The surface this binder covers is a largely hydrophobic patch of helices and loops, with charged side chains mixed in, on a response regulator receiver protein from Cyanophyceae. The binder is a 77-residue miniprotein that meets it with its second and third helices.

Target sequence: MNKVLVVDDSLTDRKVVSAYLEQAGLTVLDASSAEEAMDKLTQYQPSLIVLDVVMGGKSGFEMCRTLKAEQSTKPIPIILCSSKSTEADKMWGNVVGADAYLTKPVNRDELINKVKQLINR

Starting binder: QTYTRQDLKNIIEESKRFLKEPGPTEEEYEKAYVKQAKVALYFQKRLDPGDKEGIRLLDELLDLGLAIWDQYYEAFR

All structures and outcomes here are computed predictions, and none has been checked at the bench. Each mutant is built on and compared with the best design so far, the incumbent, and its replacements are kept only if it wins. Residues belong to the binder unless marked as the target's.

Glu30→Arg with Leu62→Phe scores below the starting design. Position 30 has no lasting contact either way. Phenylalanine keeps leucine's partners, target Arg65 and Val95, but nearby Leu66 loses target Trp92, so the ring may disturb the packing around it.

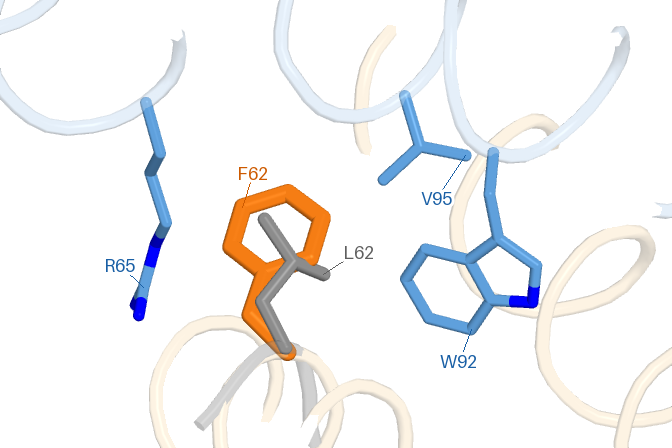
Leu62→Phe, with the old side chain in gray, the new one in orange, and target Arg65, Trp92 and Val95 in blue. Dashes in these pictures mark polar contacts in a single prediction; the text goes by what most predictions agree on, which may be fewer bonds.

Ala37→Phe with Arg77→Met is a large predicted loss. Ala37, in helix 2, lies against target Met91 and Trp92. Phenylalanine also reaches target Val95, but Val34, Lys38 and Ala40 all lose contacts, as though the ring props the helix away. Met77 removes a like-charge pairing with target Lys84, which evidently cannot compensate.

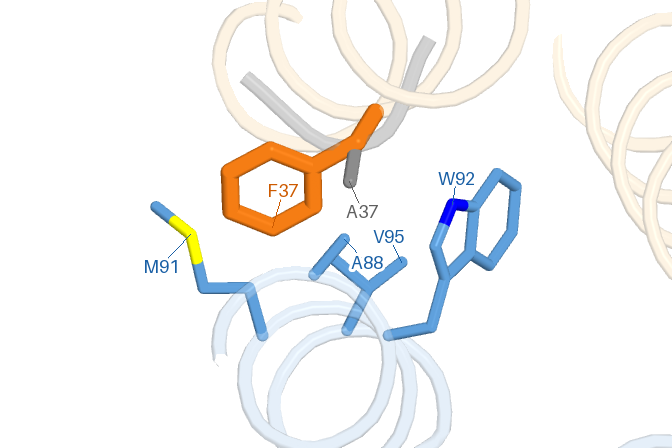
Ala37→Phe among target Ala88, Met91, Trp92 and Val95.

Trp69→Phe with Tyr73→Val comes out ahead in the prediction and becomes the incumbent. On helix 3, Phe69 keeps target Val53, Ser59 and Phe61 and trades target Val54 for Lys84, while Val73 still covers that valine. The smaller hydrophobic pair may fit these loops more easily, though neither replacement can be credited alone.

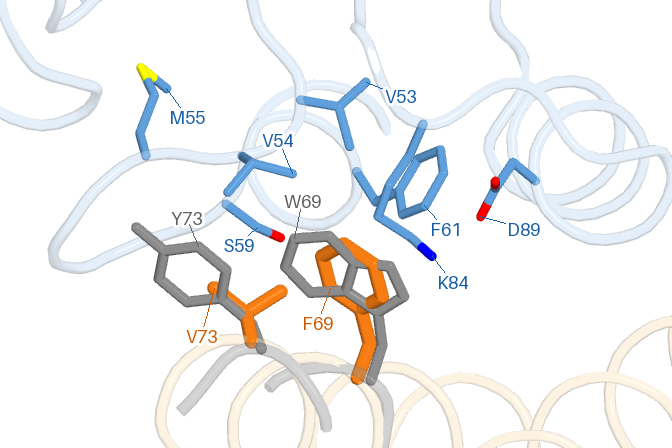
Trp69→Phe and Tyr73→Val with target Val53, Val54, Ser59, Phe61 and Lys84.

Leu66→Val with Asp70→Glu gives a predicted gain, and both carry forward. Position 66 gives up target Phe61, Trp92 and Val96, retaining only Glu62. Position 70 stays near that acidic residue, but glutamate, one methylene longer, now hydrogen-bonds to the side chain and backbone of target Ser59. Those bonds plausibly outweigh the lost packing.

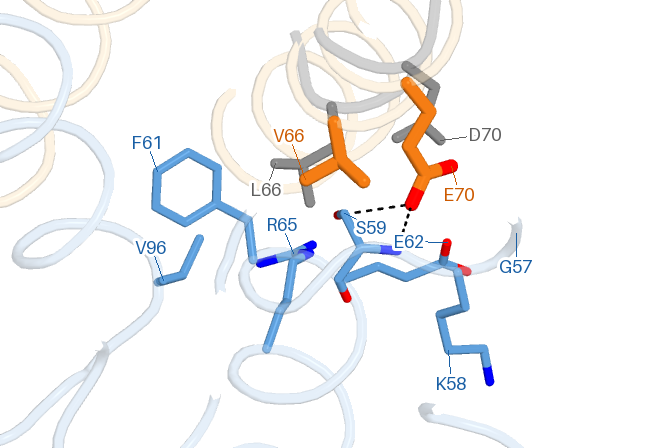
Leu66→Val and Asp70→Glu beside target Ser59, Phe61, Glu62 and Val96.

Leu62→His with Arg77→Ala falls far behind in the prediction. Leu62 rests against target Arg65, Trp92 and Val95, and histidine loses the tryptophan. A flat, polar ring probably fills this greasy spot poorly. Position 77 holds no stable contact before or after.

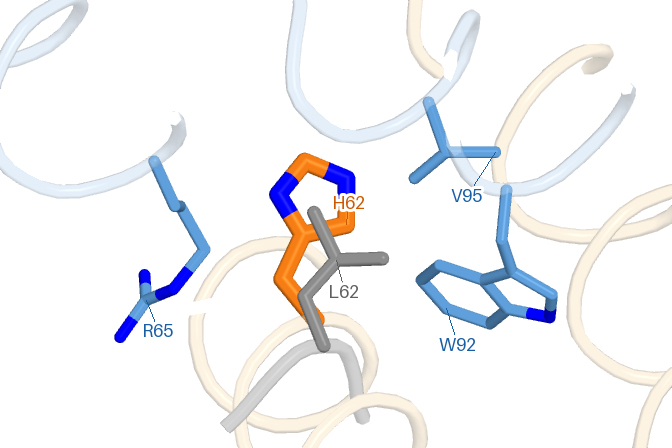
Leu62→His next to target Arg65, Trp92 and Val95.

Phe69→Pro with Glu70→Leu scores far below the incumbent. Of the ring's partners, proline retains only target Phe61, and leucine's side chain cannot hydrogen-bond to target Ser59. Proline also lacks the amide hydrogen a helix relies on, so it may distort helix 3.

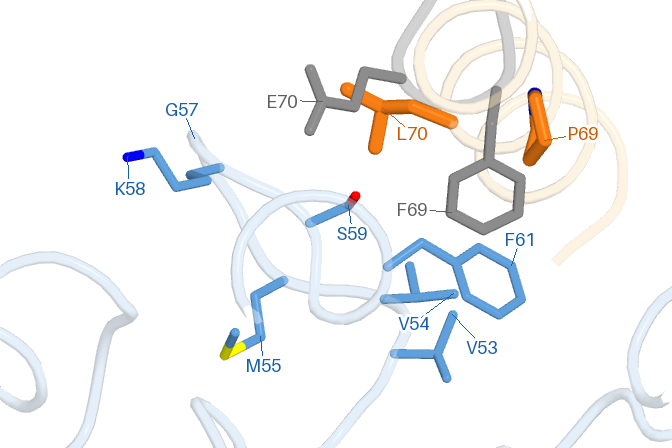
Phe69→Pro and Glu70→Leu opposite target Val53, Met55, Gly57, Ser59 and Phe61.

Ala37→Lys with Phe69→Asp brings a heavy predicted loss. The mutant cannot be placed reliably on the target, so its contacts are unknown. Both replacements put charge where nonpolar side chains were tucked in, and the cost of stripping water from those charges is a likely cause.

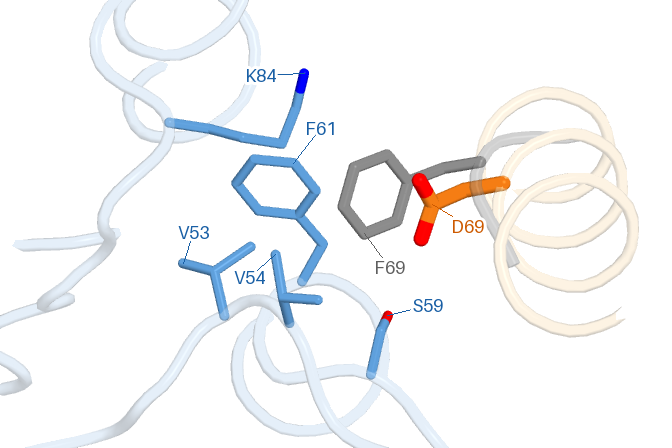
Phe69→Asp, overlaid on the earlier design's pose, with target Val53, Ser59, Phe61 and Lys84.

Tyr33→Leu with Leu62→Phe comes out behind in the prediction. Tyr33 touches target Phe61, Ala88 and Trp92 and hydrogen-bonds to target Asp89, whereas leucine holds only the tryptophan. Phe62 lets go of target Trp92 and Val95. Either could matter, and a new salt bridge from Glu26 to target Lys84 does not rescue the mutant.

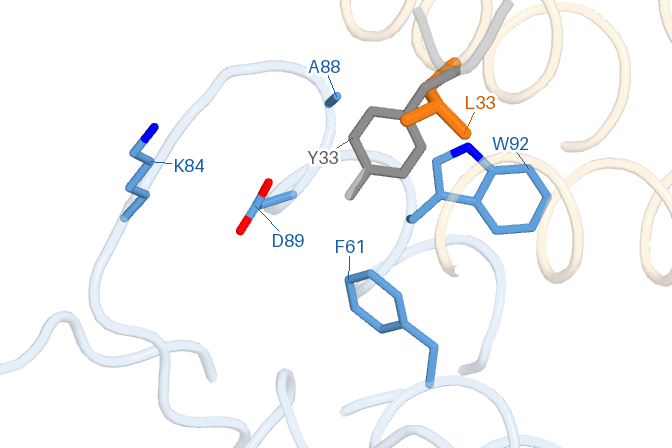
Tyr33→Leu near target Phe61, Ala88, Asp89 and Trp92.

For Ala40→Lys with Leu41→Ser, the predicted loss is large. Lys40 still meets target Val95, but serine only grazes target Met91 and Val95, which leucine covered. Gln44 also loses its hydrogen bond to that valine's backbone. A small polar residue seems unable to hold this hydrophobic edge.

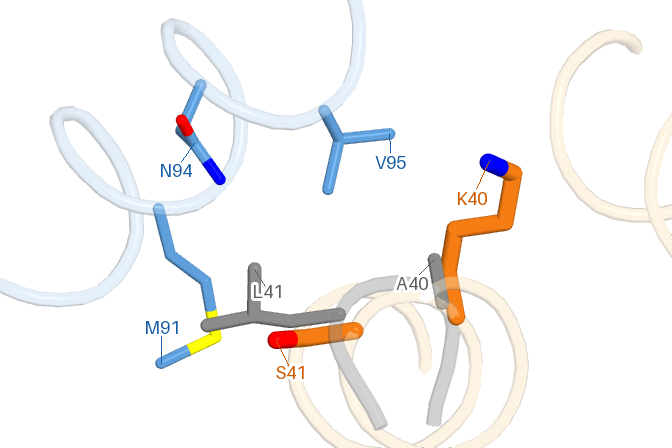
Ala40→Lys and Leu41→Ser facing target Met91, Asn94 and Val95.

Ala37→Leu with Glu70→Leu scores far lower than the incumbent. No trustworthy pose emerges, so contacts cannot explain it. Crowding at 37 would fit the other large residues tried there, and leucine at 70 removes a hydrogen-bonding group.

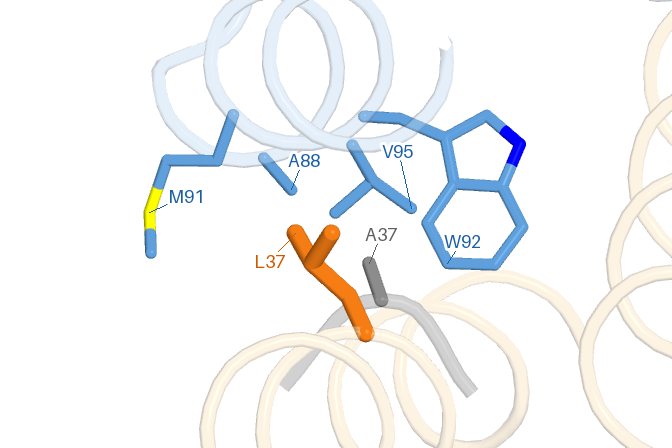
Ala37→Leu with target Ala88, Met91, Trp92 and Val95.

Ala40→Gln with Glu70→Leu also finishes far behind in the prediction. Gln40 keeps alanine's contact with target Val95, while Leu70 forfeits the hydrogen bonds and merely brushes target Ser59 and Glu62. Asp59 loses its hold on target Arg65 too. Leu70 is common to several large losses, making it a suspect, though it never appears alone.

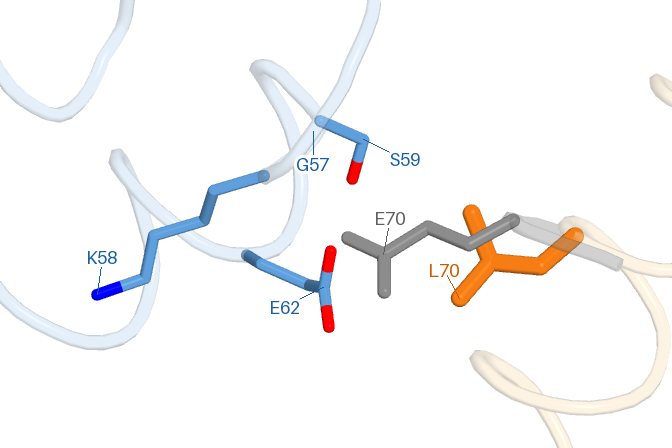
Glu70→Leu beside target Gly57, Lys58, Ser59 and Glu62.

Val34→Trp with Glu70→Ser is a predicted loss. Tryptophan adds target Glu87 to valine's contact with target Ala88, but serine hardly reaches the loop around target Ser59. Polarity at 70 is apparently of little use without length.

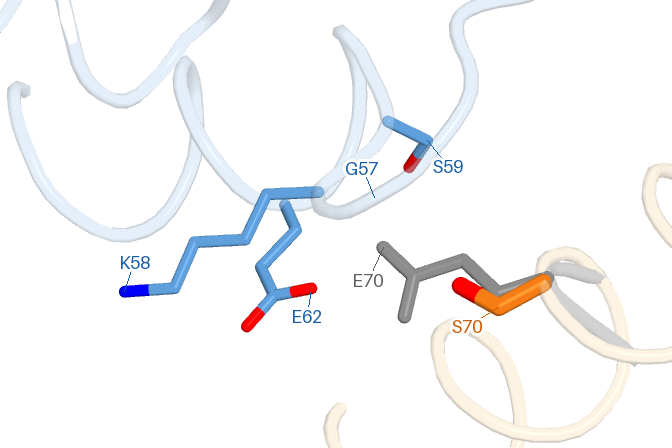
Glu70→Ser across from target Gly57, Lys58, Ser59 and Glu62.

Leu62→Tyr with Asp63→Trp drops far behind in the prediction. Tyrosine loses target Trp92, as histidine did. Trp63 lies along target Glu62 and Arg65 but sacrifices the salt bridge to that arginine, probably a poor exchange.

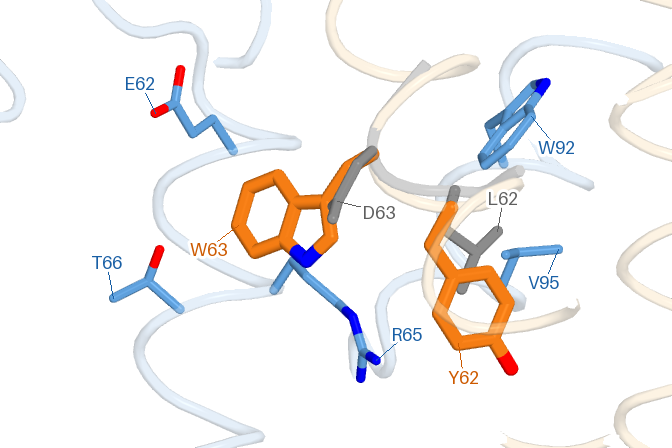
Leu62→Tyr and Asp63→Trp with target Glu62, Arg65, Trp92 and Val95.

Leu62→Tyr with Val73→Trp produces another large predicted loss. Trp73 keeps target Val54 and adds Lys84, but Tyr62 again misses target Trp92, and Gln44 parts from target Val95. With Asp63 intact this time, suspicion of a ring at 62 grows.

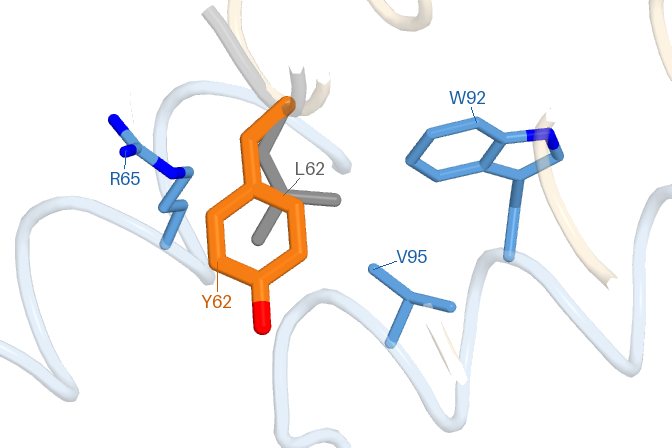
Leu62→Tyr alongside target Arg65, Trp92 and Val95.

Ala32→Ile with Tyr33→Arg scores above the incumbent and takes its place. Position 32 makes no consistent contact in either form. Arginine sheds some of tyrosine's packing but turns the hydrogen bond with target Asp89 into a salt bridge, and Glu30 gains hydrogen bonds to target Thr86 and the Ala88 backbone. This polar network is the likelier source of the gain, although Ile32 could help indirectly.

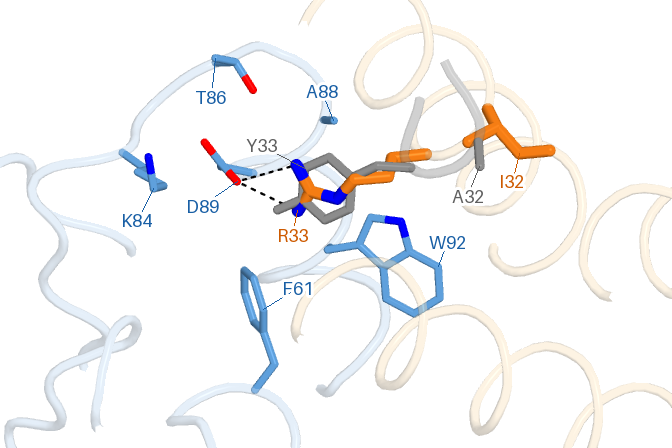
Ala32→Ile and Tyr33→Arg with target Thr86, Ala88, Asp89 and Trp92.

Glu30→Val with Phe69→Tyr scores far below this new incumbent. Valine abandons the hydrogen bonds to target Thr86, Glu87 and Ala88. Tyrosine keeps phenylalanine's partners, so the contacts point to position 30, though burying a hydroxyl at 69 may carry its own cost.

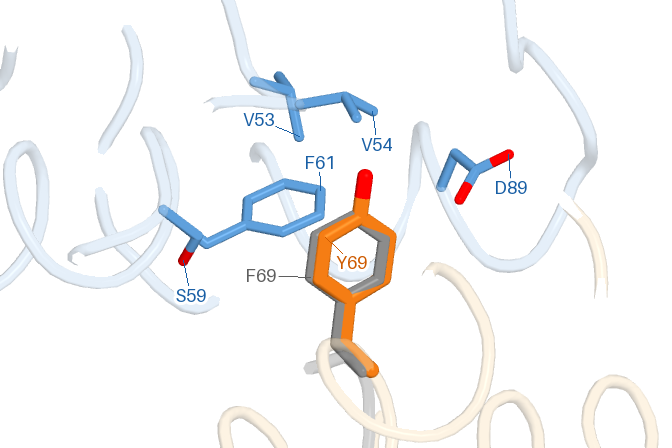
Phe69→Tyr among target Val53, Val54, Ser59, Phe61 and Asp89.

Val66→Leu with Arg77→Met moves ahead in the prediction, and both are kept. The restored leucine regains target Phe61, and methionine finds target Val54 where arginine had no regular partner. The added hydrophobic contact seems to outweigh Glu70 losing packing and a hydrogen bond at target Ser59. It also suggests that Val66 was a passenger in its earlier win.

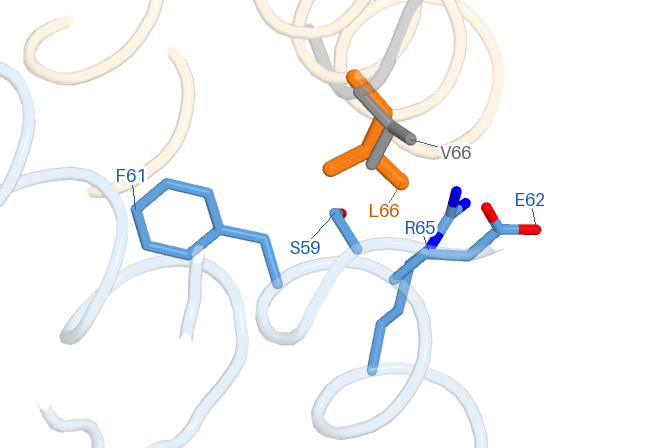
Val66→Leu near target Ser59, Phe61, Glu62 and Arg65.

Gln44→Trp with Phe69→Ser ends in a large predicted loss. Tryptophan loses glutamine's hydrogen bond to the backbone of target Val95 and finds no firm substitute. Serine only skims target Phe61 and Trp92, presumably leaving a gap where the ring sat.

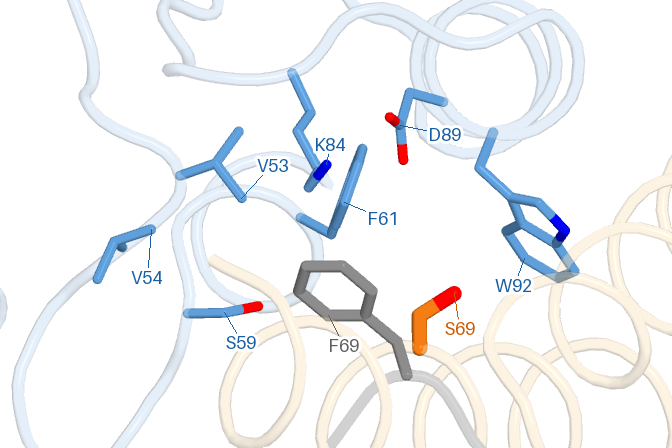
Phe69→Ser with target Val53, Ser59, Phe61, Lys84 and Trp92.

The best design overall is therefore the Val66→Leu, Arg77→Met mutant, which scores far above the start and has a confidently predicted interface. Its net replacements are Ala32→Ile, Tyr33→Arg, Trp69→Phe, Asp70→Glu, Tyr73→Val and Arg77→Met.

Final binder: QTYTRQDLKNIIEESKRFLKEPGPTEEEYEKIRVKQAKVALYFQKRLDPGDKEGIRLLDELLDLGLAIFEQYVEAFM

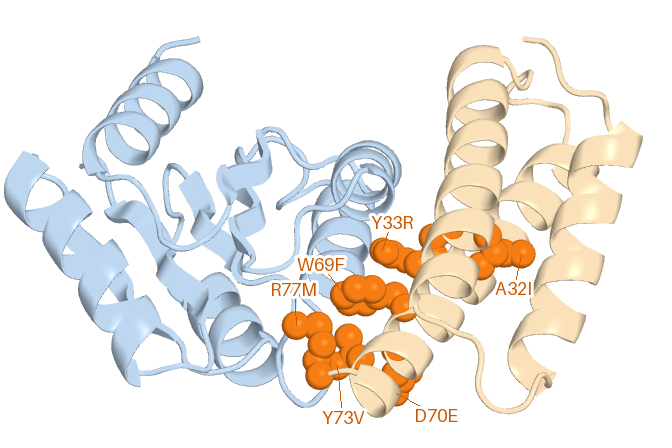
The final complex, with the target in pale blue, the binder in pale orange and side chains that differ from the start as orange spheres.

Since every mutant pairs two replacements, the preferences at single positions are inferences. The predictions favor a closely fitted hydrophobic center: a tiny Ala37 against target Met91 and Trp92, leucines at 41 and 62 around target Val95, and Leu66 and Phe69 on target Phe61. Nonpolar Val73 and Met77 extend that surface over target Val54.

Around the center, they favor polar side chains that reach a specific partner: Arg33 for target Asp89, Glu30 for target Thr86, Gln44 for the backbone of target Val95, and Asp59 and Asp63 for target Arg65. Glutamate looks best among the residues tried at 70, though it is not a main contact in the final model. What they disfavor is bulk at 37, rings at 62, small or charged residues or proline at 69, serine at 41, and trading a hydrogen bond or salt bridge for a merely greasy side chain.